User: What surface does this minibinder cover on its target, a lysine-specific metallo-endopeptidase domain-containing protein from Pyricularia oryzae?

Target sequence: MADAAYWAVEKQSNLRFRYFKTHTEGNINALQQAFHKIEKACDLGSDNIVFRCDPPNHHCDKAAGYVPLYPADESNNQVFLCPSFFNKYHYHDVDRGRILVHETSHIPYIRHTEDYNTYGLLASLALSKELSLYHADTFGWFALAAYNKDY

Starting binder: MTPELRALLSDARDHLERAVAIDDDDDDDDDVREAQRHGVRALFLVARVLEADPDNEDLKAAFDRFDGSLFESLSEIKRARAAFLREVRRALRR

Model: It covers a patch of helices and loops, with target L121, L122, L125 and W141 forming a hydrophobic area, Y89 through D95 an aromatic and polar stretch, and R18 and D150 adding charge. Every structure and binding effect here comes from computation, not measurement.

User: What does the first step, F44Y, do?

Model: The modelled interaction gets much weaker. Binder F44, in helix 2, lies against target L121, W141, L144, A145 and D150, whereas tyrosine yields no reliable bound structure. Its hydroxyl may be hard to accommodate in this largely nonpolar site.

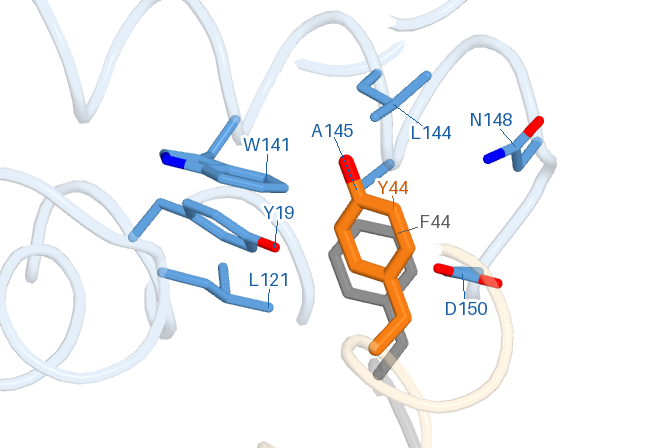
F44Y beside target L121, W141, L144, A145 and D150, with the old side chain gray, the new one orange and target residues blue. In every panel, a dashed line is a polar contact in that particular model; a bond that most other predictions lack is treated as absent in the text.

User: What about D27Q?

Model: It is predicted to be harmless, with no gain either. Neither residue at this binder loop position keeps a lasting contact with the target, which probably explains why the charge matters so little. The starting design remains the baseline.

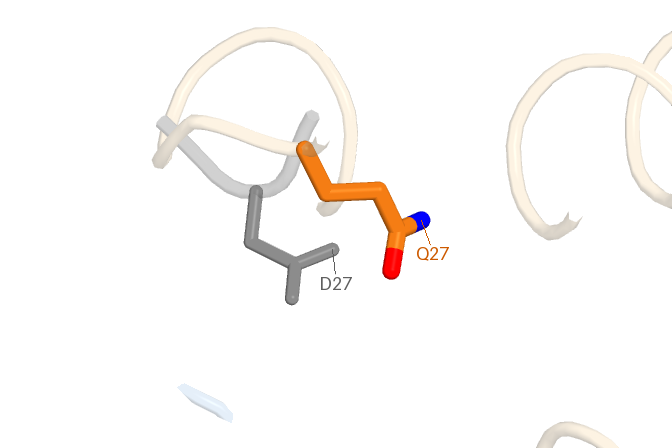
D27Q, with no target residue near enough to draw.

User: How does L50F fare?

Model: The modelled interaction is essentially unchanged. Both side chains reach from helix 2 to target L122. Binder E51 gains packing against target R18, while binder L43 loses touch with target L121 and W141. The larger ring seems to trade contacts without profit, and leucine stays.

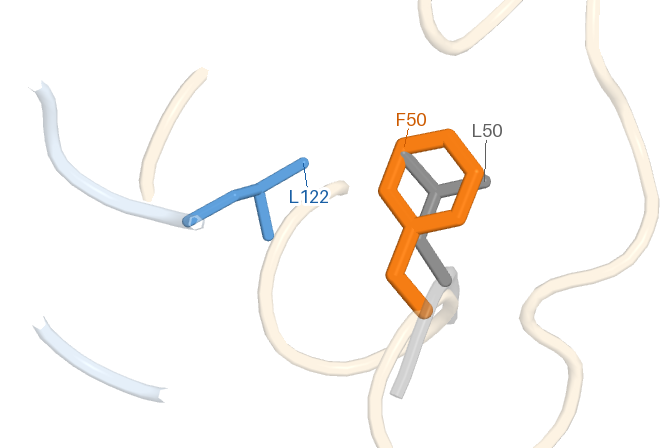
L50F next to target L122.

User: And Q36H?

Model: The modelled interaction gets stronger, and this becomes the baseline. Glutamine, in helix 2, rests against target H92. Histidine keeps that contact and adds a hydrogen bond to target D95, while binder R48 gains contact with target R18. A ring that can both pack and donate a hydrogen bond plausibly suits these neighbors.

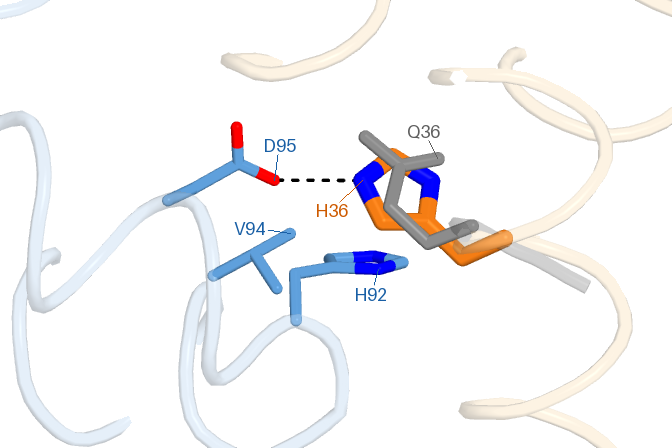
Q36H with target H92, V94 and D95.

User: What happens with H36M?

Model: The calculation disfavors it. Methionine touches target Y91, giving up both the H92 contact and the bond to D95. Its side chain has no hydrogen bond donor, a likely drawback beside a carboxylate, so H36 stays.

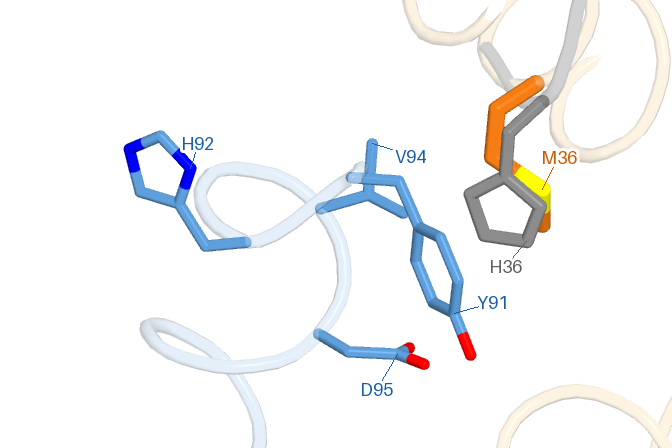
H36M among target Y91, H92, V94 and D95.

User: How about F44M?

Model: This is predicted to be very harmful. Phenylalanine's contacts around target L121, W141 and L144 give way to a complex that cannot be placed with confidence. Methionine is nonpolar too, so hydrophobicity alone appears insufficient here. The mutation is dropped.

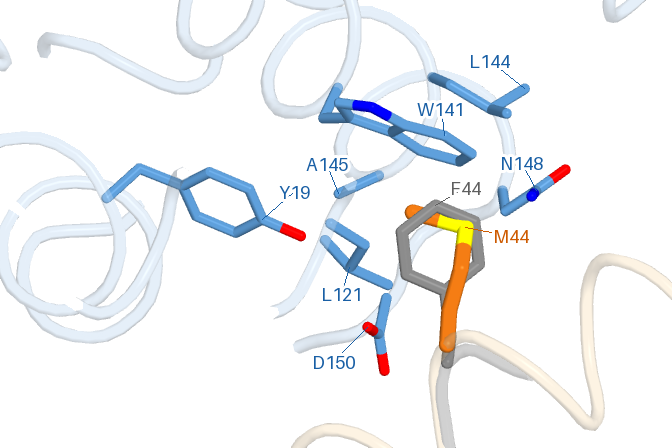
F44M near target L121, W141, L144, A145 and D150.

User: What does E72W change?

Model: The calculation is indifferent to it. Glutamate in this binder loop only grazes target K88, and tryptophan does the same. A big hydrophobic ring presumably needs a surface to settle against and finds little here. E72 is retained.

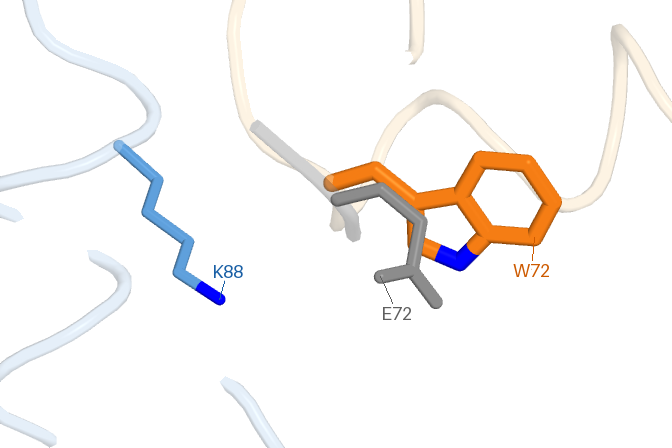
E72W near target K88.

User: What is the outcome for R48D?

Model: It is strongly disfavored by the calculation and is discarded. Binder R48, in helix 2, forms a salt bridge with target D150 and lies against R18 despite their shared positive charge. Aspartate leaves no dependable pose. It might seem a good partner for R18, but it is short, forfeits the bridge and could repel D150.

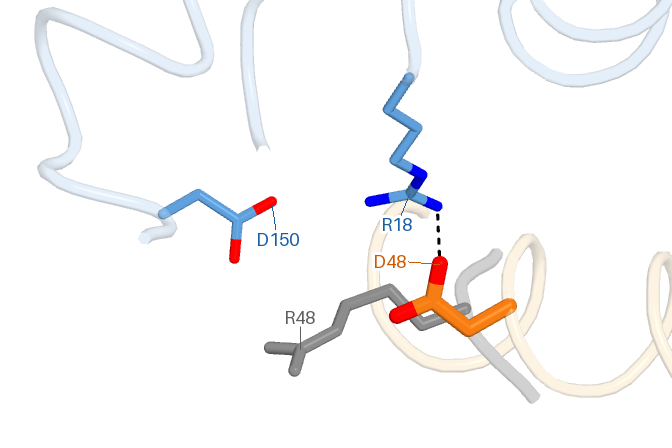
R48D with target R18 and D150.

User: What does F44Y do now that the baseline carries H36?

Model: Again the modelled interaction gets far weaker. The phenylalanine contacts, from target L121 across to D150, are replaced by an uncertain pose. Histidine at binder position 36 does not rescue tyrosine, which suggests a problem local to position 44.

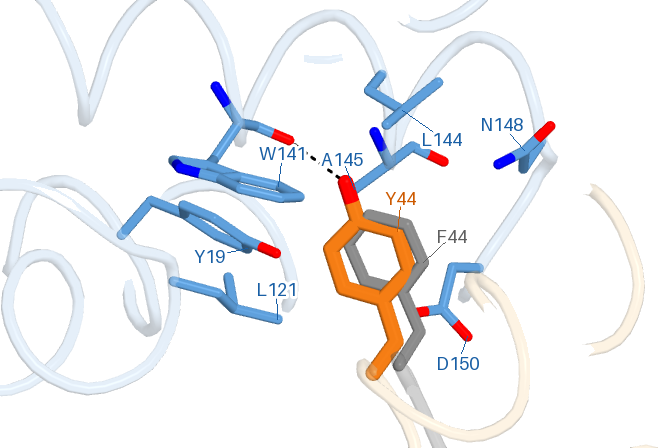
F44Y with target L121, W141, L144, A145 and D150.

User: And D67S?

Model: The prediction is that it does considerable harm. Binder D67, in helix 3, hydrogen bonds to the backbone of target L121, while serine merely brushes W141. Binder R37 also loses its salt bridge to target D93, and binder L43 its contact with L121. Serine may be too short to hold this part of the interface in place, and D67 stays.

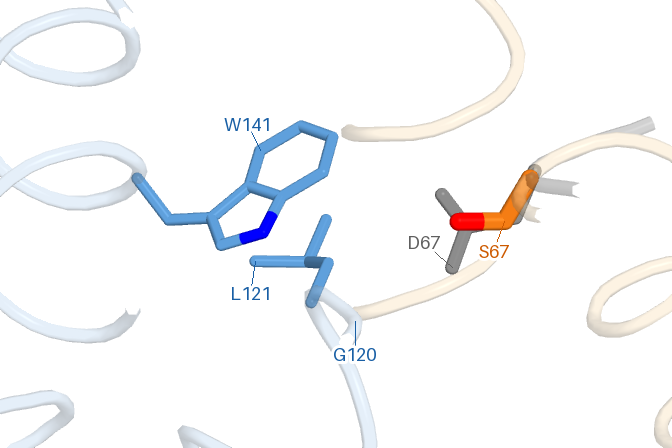
D67S beside target G120, L121 and W141.

User: Where does H36F lead?

Model: To a much weaker modelled interaction. Phenylalanine touches target H92, V94 and D95 but cannot make histidine's hydrogen bond. Binder L74 gains a backbone hydrogen bond with target Y89, yet the R37 bridge to target D93 and the R48 contact with target R18 disappear. Extra packing apparently cannot replace the polar pairing, so the baseline holds.

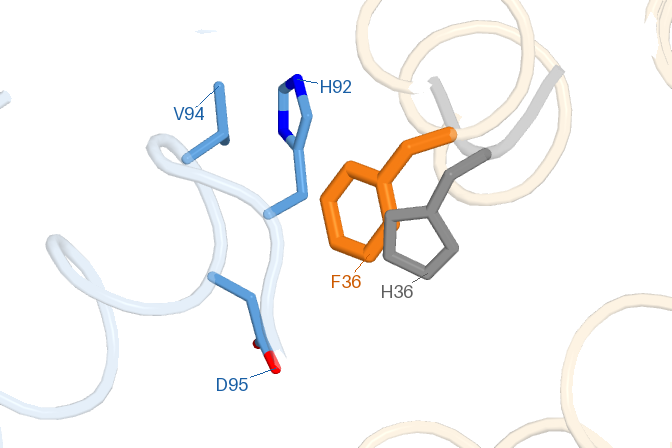
H36F with target H92, V94 and D95.

User: What about R41L?

Model: The calculation disfavors it heavily. Binder R41, in helix 2, leans on target N148 and hydrogen bonds to its backbone. Leucine preserves only the packing. Binder R48 picks up a bond to the backbone of target D150, but R37 loses its bridge to target D93. A long donor seems valuable here, and arginine remains.

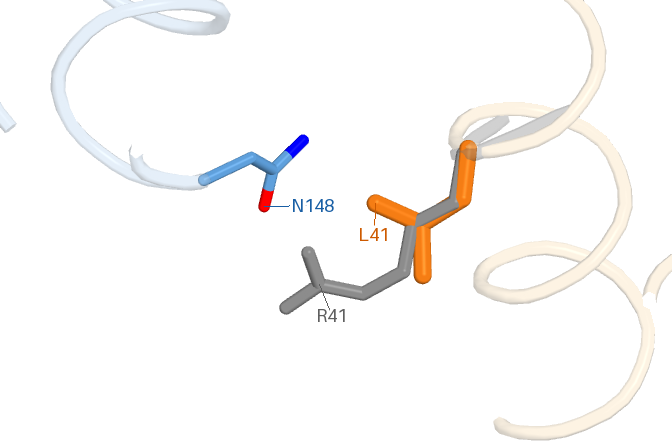
R41L next to target N148.

User: How does F44L turn out?

Model: It is predicted to be helpful and joins the baseline. Leucine keeps target A145 and D150, adds N148 and releases L121, W141 and L144, with binder V40 now meeting L144. A compact side chain may let helix 2 settle differently. Binder D67 loses its bond to target L121, so that bond is dispensable here and may not fully explain the D67S result.

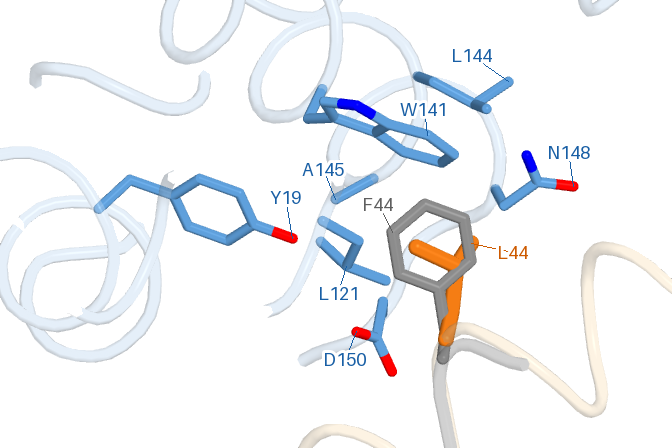
F44L among target L121, W141, L144, A145, N148 and D150.

User: What does H36F do alongside L44?

Model: The modelled interaction gets weaker, so histidine is kept. Both rings contact target H92 and D95, but only histidine hydrogen bonds to D95. The salt bridge to target D93 also passes from binder R37 to R33. With the packing partners unchanged, the missing hydrogen bond is a plausible cause.

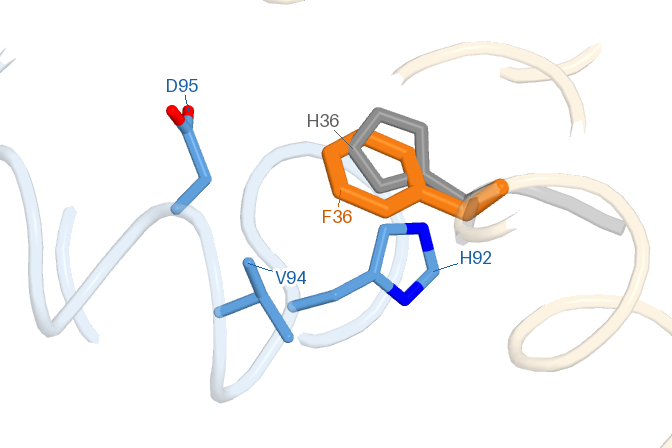
H36F beside target H92, V94 and D95.

User: And H36E?

Model: It is predicted to be harmful and is not adopted. Glutamate leaves target H92 and D95 for Y91 and V94, and binder R33 again replaces R37 at target D93. A negative charge is probably unwelcome near these aspartates, and it cannot stand in for histidine as a donor.

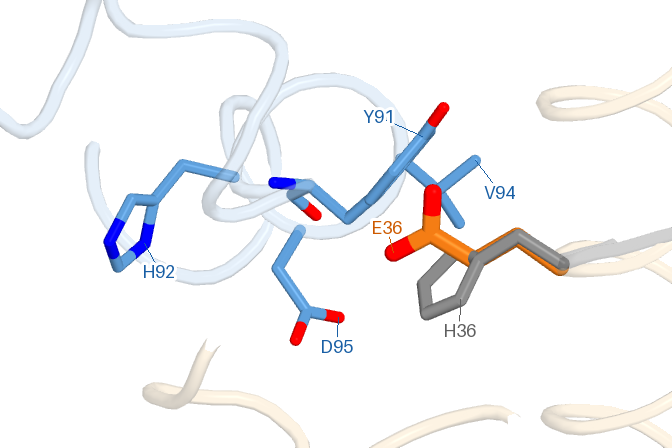
H36E with target Y91, H92, V94 and D95.

User: What comes of F71P?

Model: The calculation favors it, making it the new baseline. Phenylalanine in this binder loop contacts target Y91, whereas proline only skims Y89 and H90. However, binder E72 gains a hydrogen bond to target H90, and I77 in helix 4 meets target Y89, though H36 loses its packing against D95. Proline restricts the backbone, so it may work by positioning its neighbors.

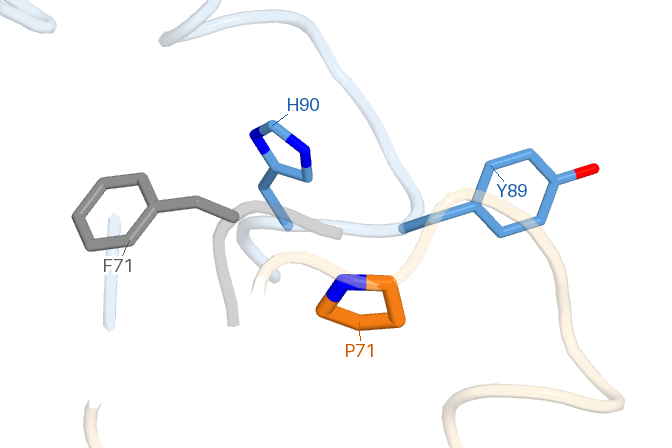
F71P near target Y89 and H90, with the old binder superimposed on the new pose.

User: How does L44I compare?

Model: The modelled interaction weakens sharply, and L44 stays. Leucine sits against target A145, N148 and D150, but its isomer gives no trustworthy complex. Isoleucine branches closer to the backbone, which could spoil the fit or the helix, although no pose is available to confirm that.

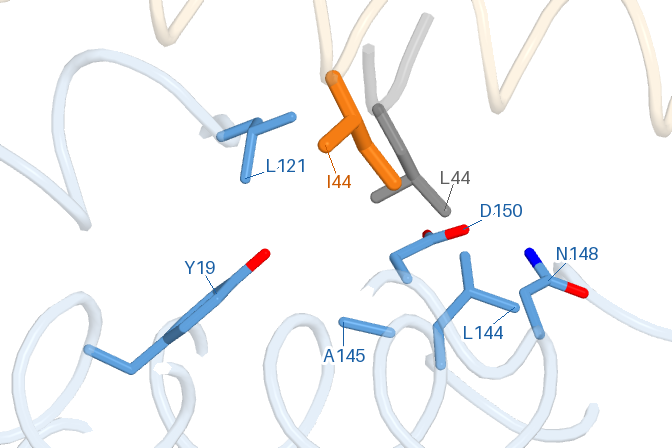
L44I near target L144, A145, N148 and D150.

User: What about D64N?

Model: It is predicted to be neutral. Aspartate and asparagine at this helix 3 position both make only glancing contact with target L122, so the charge seems to matter little. D64 is kept.

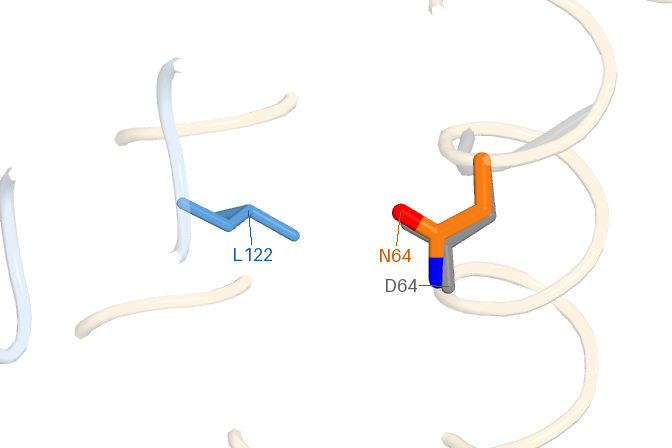
D64N next to target L122.

User: Which design comes out best overall?

Model: The one carrying Q36H, F44L and F71P. Its modelled interaction is far stronger than that of the starting design, and its interface is predicted with confidence.

Final binder: MTPELRALLSDARDHLERAVAIDDDDDDDDDVREAHRHGVRALLLVARVLEADPDNEDLKAAFDRFDGSLPESLSEIKRARAAFLREVRRALRR

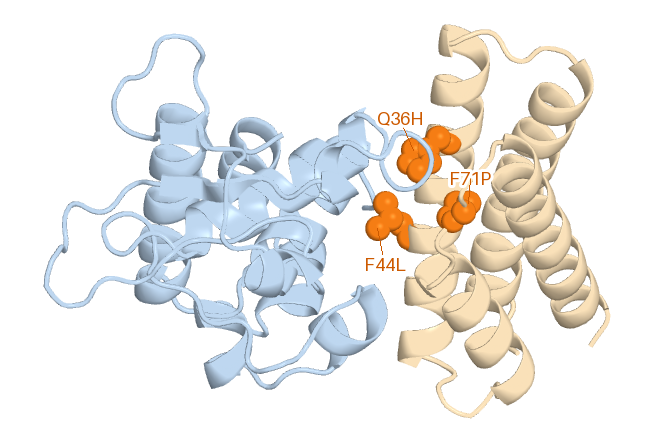
The final complex, with the target pale blue, the binder pale orange and the side chains that differ from the start as orange spheres.

User: What does this target want from a binder?

Model: The predictions favor a hydrophobic face bordered by specific polar contacts, mostly on helix 2. Binder L43, A47, L50 and F63 cover target L121, L122 and W141, and V40 meets L144. Position 44 appears very sensitive to shape: leucine is preferred, phenylalanine is workable, and tyrosine, methionine and isoleucine are strongly disfavored.

Around that face, the calculation favors histidine at binder position 36 to donate to target D95, arginine at 41 for target N148 and arginine at 48 for target D150. Binder R37 and E51 form salt bridges with target D93 and R18, though neither is mutated directly. Proline at 71 is favored, probably because it helps binder E72 and I77 reach target H90 and Y89.

The changes to avoid, by these predictions, are acidic residues at binder positions 36 and 48, nonpolar replacements for the donors at 36 and 41, and serine at 67. The mutations tried at 27, 50, 64 and 72 bring no predicted gain.